A small protein that settles on the helices, strands and loops of another has a chemical problem to solve: it must displace water from an uneven surface and make up for every interaction that water provided. Our surface belongs to an SCP2 domain-containing protein from Candidatus Lokiarchaeota, and our binder is a minibinder of 94 residues. Every structure and outcome here is predicted by computation, and none is measured in an experiment.

Here is the target: MAGQNPINLILEELDKNGKKFEYILDKILKAGVSIMNNTEELKEELIGFDDIYQTCIIDVNLSYWLEVSHGKLHYEKGVNPQALFKMVFSRDLFIKILKDEIGGADAFMKGKIKVEGSLSQGLRYIKLFRTFFKYLIKKNGLNYLTSI

And here is the starting binder: MSDDDDYPVIIVVEGAVDEDSDSDNYRPTPEEPETRVVKDEDGNDVELVKLPIKIEDDNGNEYNFRVIYNQPIGKPPGSEKIAEQAVEFIRAFR

In silico complex, binder last:
């Protein structure tokens, strides 16, 4: 099949076992940060997004956060106690959302996503999350991931 | 005290149907909140608010949300604002 999307291959590897999950997710997040930091039009879209956005994947005890500061993204593993908002997923749900097998709205409405903290920051989290993975997928992730 | 945006909010969906929604429109109806006085992590008295919100989609599906948050004693519940934010969360995921 011409044009096989390498992000789909990486998402299938992400799905296979927990030992590889953290490693592969780390690569995905670093690639996405690089893409967003090198996409000039996103800097204007991120005006007003300066904040820390916490993600917890509770069943595999994995957390990471994204910081937006002056139009630049920074990713780090762990919990940032300065984050006022966190979104909580299970591993399988997180993967299904990335694979577009379930909509985020449907997951939220079914009570599969837990939200804690400031709701206004939560709206910015959702836009950032969608933009991050949309660009990672849309930009043909193989080219980005093979060149990192 | 901080404004409504600074209070932690936990959203719990109860009674949700196990069917995918393809609706773009959600109409919230906040219901009567339940409040009680509790201690925050610093030991100060705050009101713990449990706010039921009924959300209806265009297909007639009904979803029951429960929002739990702390606020200063005597502050009116933010029922309408929180209900609107719950709908915004749903739409933001679309």
């Amino acid at each position: 099949m011409a044009g096989q999307n390498p992000i789909n291959l990486i998402l299938e590897e992400l799905d296979k076992n927990g030992k590889k999950f953290e490693y592969i997710l780390d690569k995905i997040l670093k690639a996405g940060v690089s893409i967003m930091n090198n996409t000039e039009e996103l800097k204007e879209e991120l005006i007003g997004f300066d904040d820390i956005y916490q993600t917890c994947i509770i069943d595999v005890n994995l957390s990471y956060w994204l910081e937006v500061s002056h139009g630049k993204l920074h990713y780090e593993k762990g919990v940032n106690p300065q984050a006022l908002f966190k979104m909580v997923f299970s591993r399988d749900l997180f993967i299904k959302i990335l694979k577009d097998e379930i909509g985020g709205a449907d997951a939220f409405m079914k009570g599969k996503i837990k939200v804690e903290g400031s709701l206004s920051q939560g709206l910015r989290y959702i836009k950032l999350f969608r933009t991050f993975f949309k660009y990672l997928i849309k930009k043909n992730g193989l080219n980005y991931l093979t060149s990192i | 005290m901080s404004d409504d945006d600074d209070y932690p909010v936990i959203i719990v969906v109860e009674g949700a149907v196990d069917e995918d929604s393809d609706s773009d429109n959600y109409r919230p109806t906040p219901e009567e909140p339940e409040t009680r006085v509790v201690k925050d992590e610093d030991g100060n008295d705050v009101e713990l608010v449990k706010l039921p919100i009924k959300i209806e989609d265009d297909n007639g599906n009904e979803y029951n949300f429960r929002v739990i948050y702390n606020q200063p004693i005597g502050k009116p519940p933010g029922s309408e604002k929180i209900a609107e934010q719950a709908v915004e969360f749903i739409r933001a995921f679309r």

Each trial edits the best binder so far, which we call the template, and is compared with it. Edited residues are always the binder's.

Trial 1 is V9I, which adds a carbon to a loop valine. The starting binder has no reliable placement on the target, so we cannot say what V9 touches. Note that V9I is expected to weaken the complex. The variant cannot be placed either, which leaves the loss unexplained, and we keep the starting template.

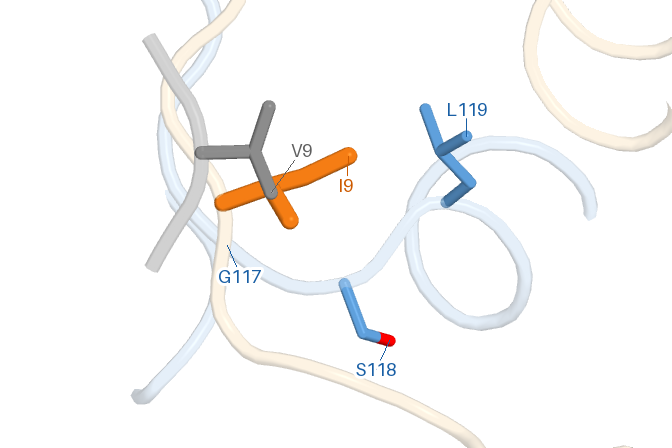
V9I beside target G117, S118 and L119, with the old side chain gray, the new one orange and target residues blue. Each close-up shows one of several predicted models, with close polar atoms joined by dashes; a bond that most other predictions lack is treated as absent in the text.

Trial 2, A92I, puts a branched side chain on the binder's helix, replacing an alanine whose partners are likewise unknown. With A92I, the predicted hold on the target loosens. There are still no contacts to consult, although isoleucine generally suits a helix less well than alanine does.

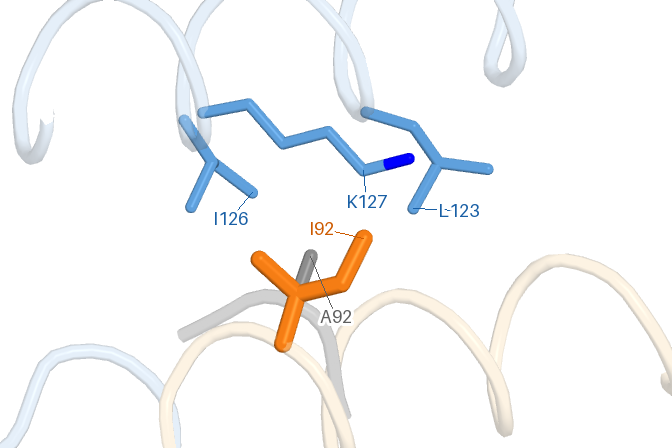
A92I with target L123, I126 and K127.

Trial 3 is V9I/I90V/F93L, enlarging the loop valine and trimming two helix residues, none with known contacts. Modelled binding holds about level. The binder's position remains uncertain, we cannot separate the three effects, and the template stays.

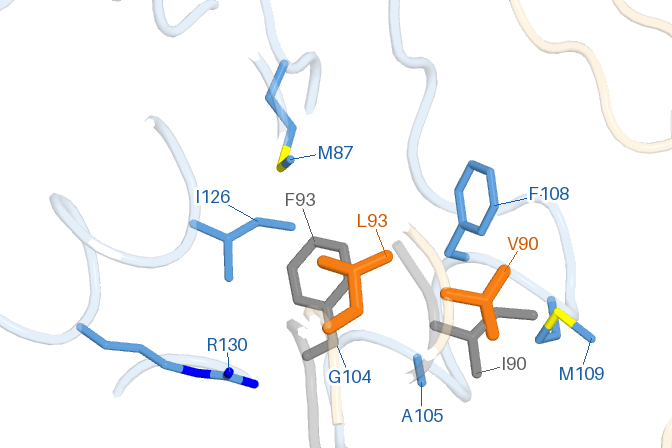
F93L and I90V with target M87, G104, A105, F108, M109, I126 and R130.

Trial 4, F93M, exchanges a rigid ring at the end of the helix, still without assignable partners, for a flexible chain. In our computational screen, F93M is predicted to strengthen binding, and it enters the template. We now have a credible complex. M93 nestles among target M87, G104, A105, F108 and I126, while its backbone hydrogen bonds to R130 and to the backbone of A105. Methionine probably bends into a hollow that fits a ring less comfortably.

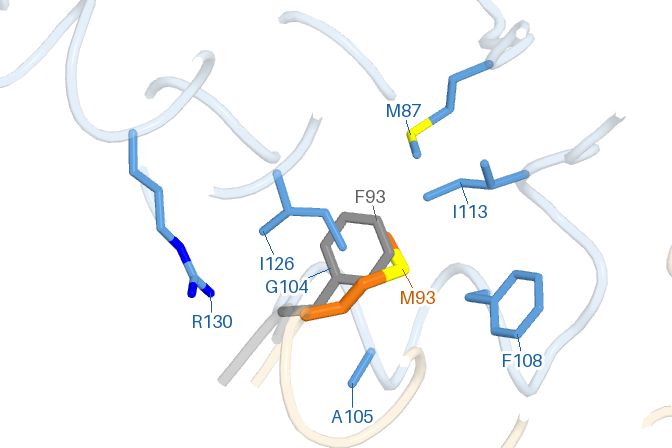
F93M with target M87, G104, A105, F108, I113, I126 and R130.

Trial 5 is F89I. A helical turn earlier, F89 lies against target F85, M87, F108, V115, L119, G122, L123 and I126. The edit is expected to weaken the complex greatly, and the binder loses its defined placement. Isoleucine is also hydrophobic, but presumably cannot fill this broad pocket as the ring does.

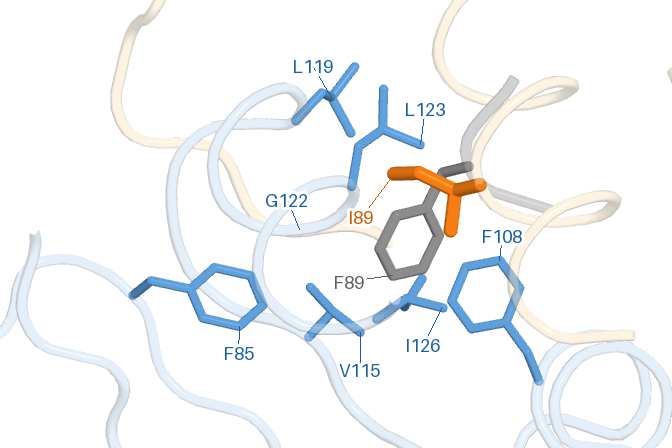
F89I with target F85, F108, V115, L119, G122, L123 and I126.

Trial 6 is R94Y. This terminal arginine rests on target A105, forms a salt bridge with D106 and hydrogen bonds through its backbone to R130. With R94Y, the computed hold loosens sharply, and no dependable complex remains. The lost charge may contribute, but the trouble could equally be a stiff, bulky ring at this polar edge.

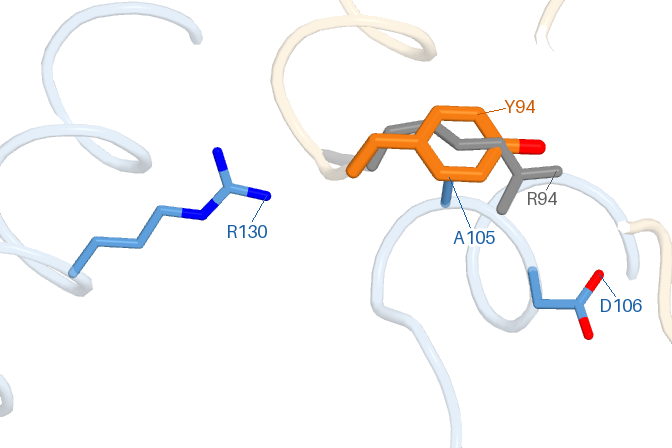
R94Y with target A105, D106 and R130.

Trial 7, F65I, changes a strand residue that leans on target F108 and M109. Predicted binding holds roughly steady, so the template keeps F65. I65 finds no lasting partner, binder Y26 leaves M109 and binder F89 leaves F108, while binder V13 gains contact with F108. That rearrangement may compensate for the missing ring.

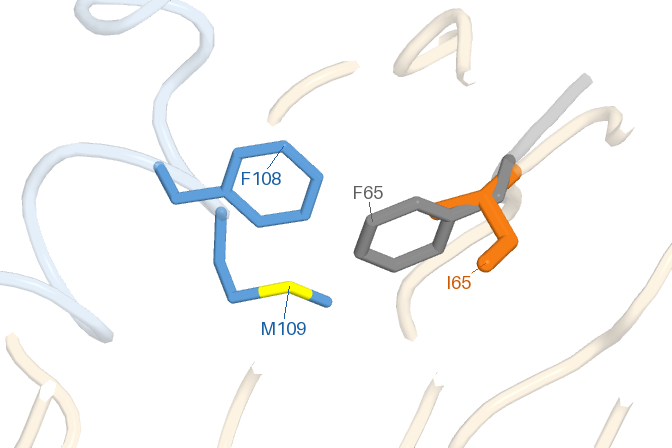
F65I with target F108 and M109.

Trial 8 combines three loop edits, E19W/S21Y/R94K. E19 grazes target K110, the backbone of S21 hydrogen bonds to D106, and R94 engages A105, D106 and R130. Our screen predicts much weaker binding, with no trustworthy placement. Two large aromatics may disrupt a polar loop, though we cannot assign the damage to any one edit.

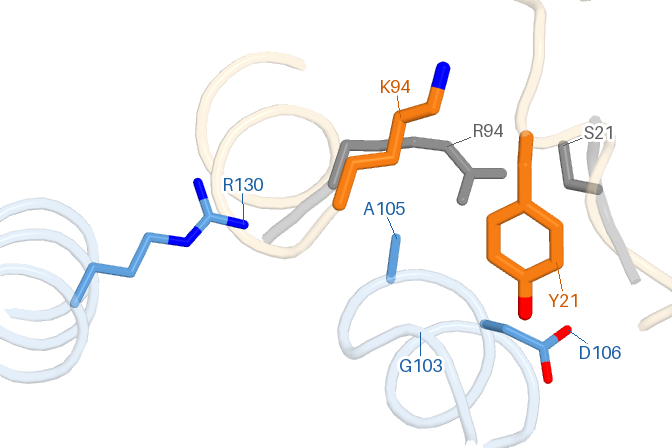
R94K and S21Y with target G103, A105, D106 and R130.

Trial 9 is V9Y/D18Q/F89V. V9 pairs its backbone with that of target G117 and touches L119, loop residue D18 brushes K110, and F89 occupies its hydrophobic pocket. Together the edits are expected to weaken the complex severely, and its geometry becomes uncertain. Shrinking F89 could suffice, given trial 5, but the other edits may contribute.

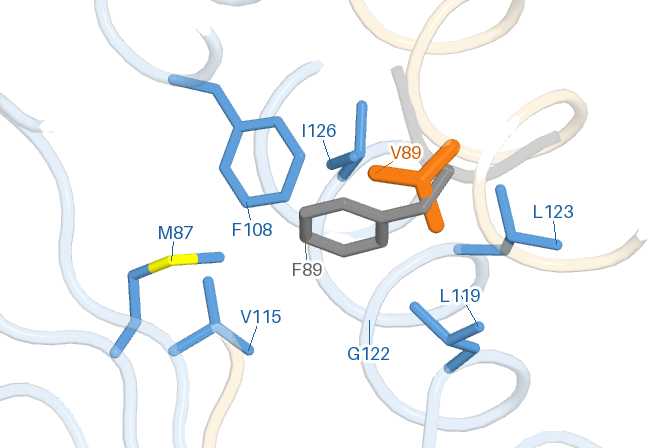
F89V with target M87, F108, V115, L119, G122, L123 and I126.

Trial 10, A86L, enlarges a helix alanine that only just reaches target L119. With A86L, the modelled hold tightens greatly, and we carry the edit forward. L86 presses against target F108, although binder F89 gives up L123. The likely gain comes from filling space beside an aromatic ring with a hydrophobic residue well suited to helices.

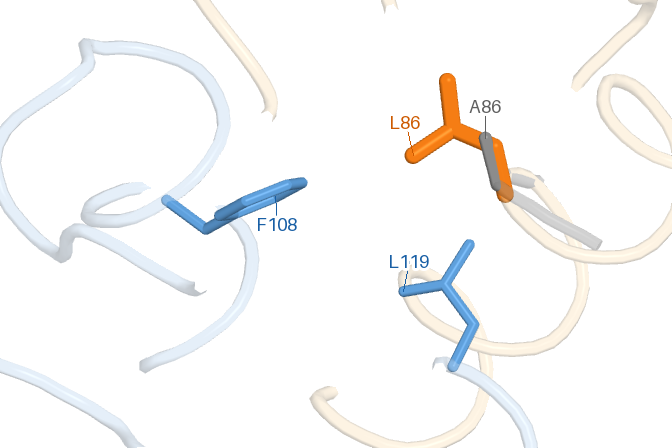
A86L with target F108 and L119.

Trial 11 introduces three charges, V9D/P52R/S79D. V9 contacts target G117 and L119, whereas P52 in a strand and S79 in the helix have no persistent target partners. Predicted binding worsens. None of the new residues engages the target steadily. Binder P8, I11 and D20 lose G117, F108 and D106 respectively, though F89 recovers L123. Aspartate beside the oily L119 is a plausible culprit, but the other edits could alter the fold.

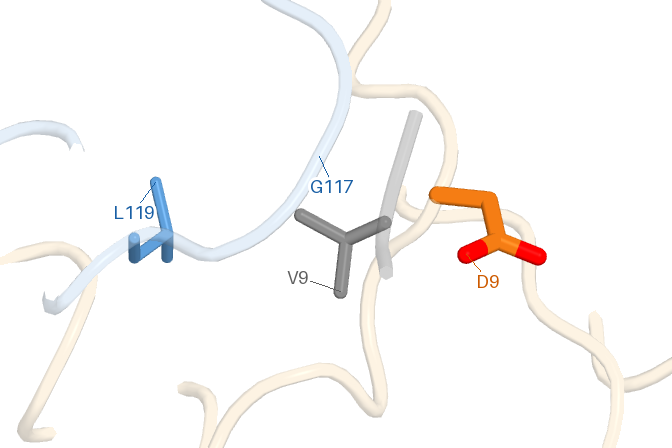
V9D with target G117 and L119.

Trial 12 is I11M, at a strand position that sits against target F108 and L119. Note that I11M is expected to weaken the complex. M11 merely skims target K114 and V115, and binder P8 and D20 lose G117 and D106. Binder D18 gains a salt bridge to K110 and F89 regains L123, apparently too little to compensate. Isoleucine's branched shape probably supports both the strand and its packing.

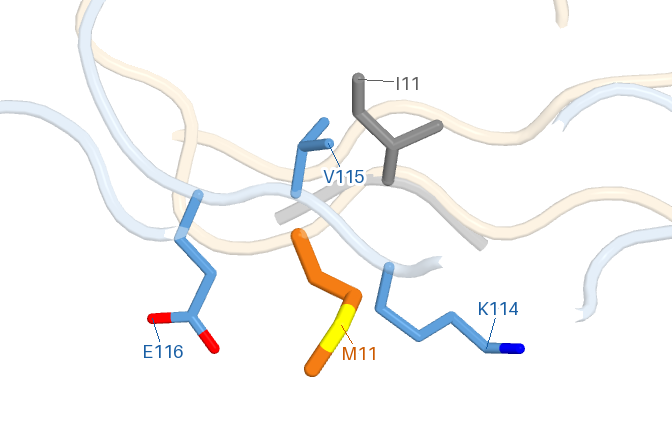
I11M with target K114, V115 and E116, the old binder laid onto the new pose.

Trial 13, V17R, puts a positive charge at a loop position in faint contact with target K110. The computed hold is essentially unchanged, and so we retain V17. R17 stays just as marginal, while the backbone of binder D18 gains a hydrogen bond to K110. The arginine can presumably escape repulsion by pointing into water.

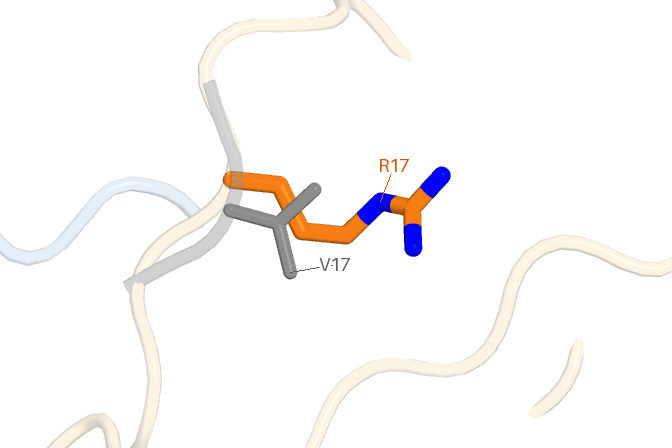
V17R, with no target residue close enough to be drawn.

Trial 14 is V17S/Q85L/R94Q. V17 brushes target K110, Q85 in the helix rests on L119, and R94 contacts A105, D106 and R130. Modelled binding improves, and all three edits join the template. S17 and L85 keep the same partners, and Q94 keeps A105 and R130 without the salt bridge. Binder I11 gains a backbone pairing with target V115, D18 a backbone hydrogen bond to K110, and M93 contact with target M87, while D20 stops packing against D106. Leucine plausibly suits L119 better than glutamine, but no edit is isolated here. The salt bridge, at least in this combination, appears dispensable.

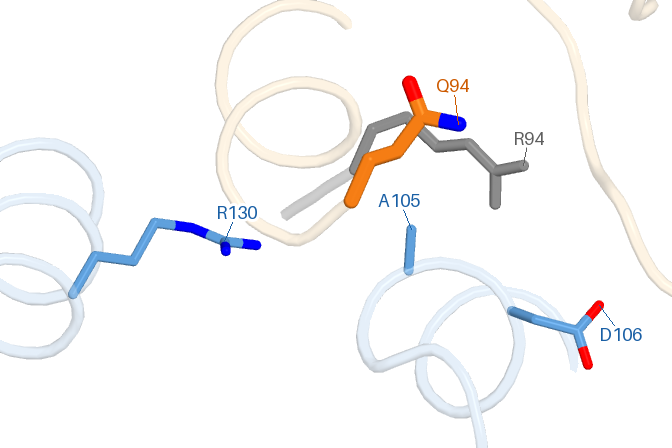
R94Q with target A105, D106 and R130.

Trial 15 is I11H. I11 now touches target F108, V115 and L119, besides pairing with the V115 backbone. Our screen predicts far weaker binding. H11 scarcely reaches V115 and E116. Binder I10 takes over the G117 hydrogen bond from V9 and meets L119, while binder P8 loses G117 and D6 its hydrogen bond to S120. The strand seems to slip when a polar ring faces this hydrophobic patch.

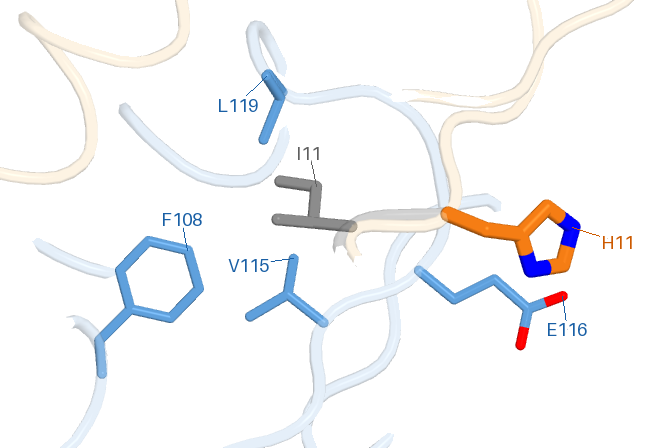
I11H with target F108, V115, E116 and L119.

Trial 16, A92F, enlarges a helix alanine that touches target I126 and hydrogen bonds through its backbone to R130. A92F is expected to weaken the complex. Yet F92 keeps both interactions and adds L123, and binder F89 gains target M87 and L123. The contacts do not explain the result, although together with A92I it suggests a preference for a small residue.

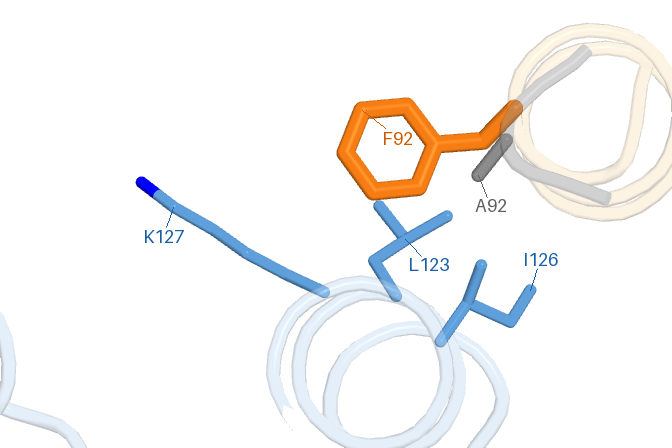
A92F with target L123, I126 and K127.

Trial 17, E88D, shortens an acidic helix residue lying against target L123. With E88D, the predicted hold is about the same, and the template keeps E88. D88 still meets L123, so the exact reach probably matters little.

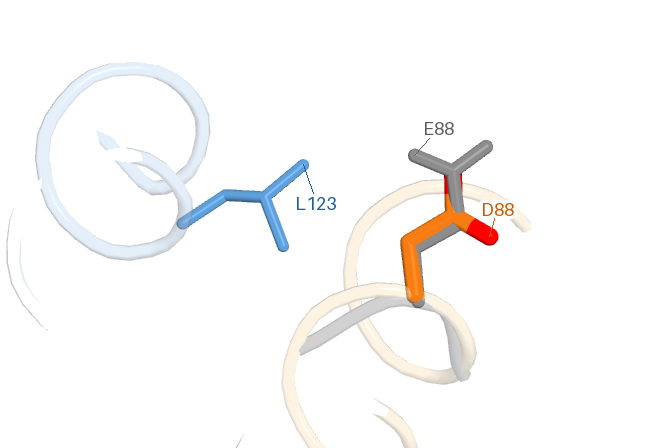
E88D with target L123.

Trial 18 is I90E, at a helix position that covers target F108 and M109. Computed binding worsens drastically, and the binder can no longer be placed reliably. A carboxylate here would probably have to shed its water with no polar partner in return.

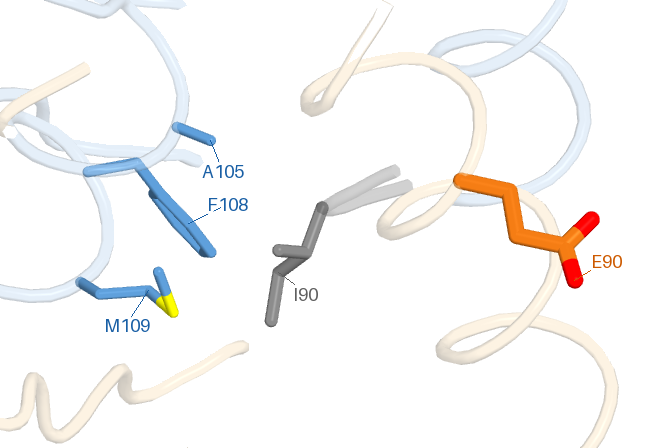
I90E with target A105, F108 and M109, the variant laid onto the earlier design's pose.

The best design overall is therefore the template from trial 14, carrying V17S/Q85L/A86L/F93M/R94Q. It is predicted to bind far better than the start, with a confidently modelled interface.

Its sequence is: MSDDDDYPVIIVVEGASDEDSDSDNYRPTPEEPETRVVKDEDGNDVELVKLPIKIEDDNGNEYNFRVIYNQPIGKPPGSEKIAELLVEFIRAMQ

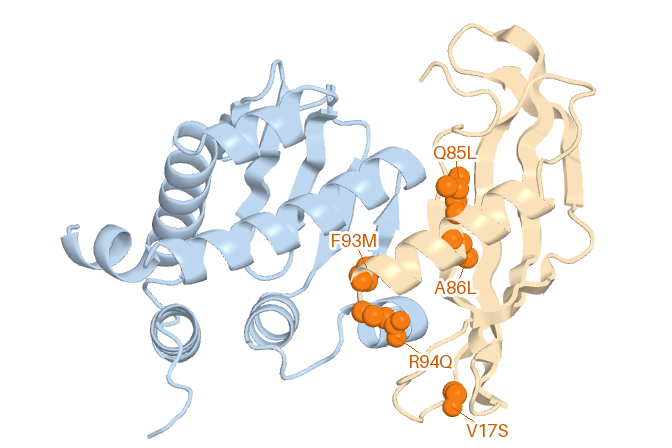
The whole final complex, target pale blue and binder pale orange, with side chains that differ from the start as orange spheres.

So what does this target want? The predictions favor a hydrophobic helix face over target F108, M109, L119 and I126. On the binder, that means an aromatic ring at 89, leucine at 86, a nonpolar residue such as isoleucine at 90, and flexible methionine at 93. Leucine at 85 and glutamine at 94 are supported only as part of a combination. Beside the helix, the predictions favor branched V9 and I11, whose backbones pair with target G117 and V115 while their side chains cover L119.

Binder positions 17, 65 and 88 tolerate the replacements tried. Elsewhere, the predictions argue against shrinking F89, charging position 90, putting methionine or histidine at 11, enlarging A92 or ending on tyrosine. They favor nonpolar side chains shaped to each hollow, with polar groups left at the rim near target D106, K110 and R130.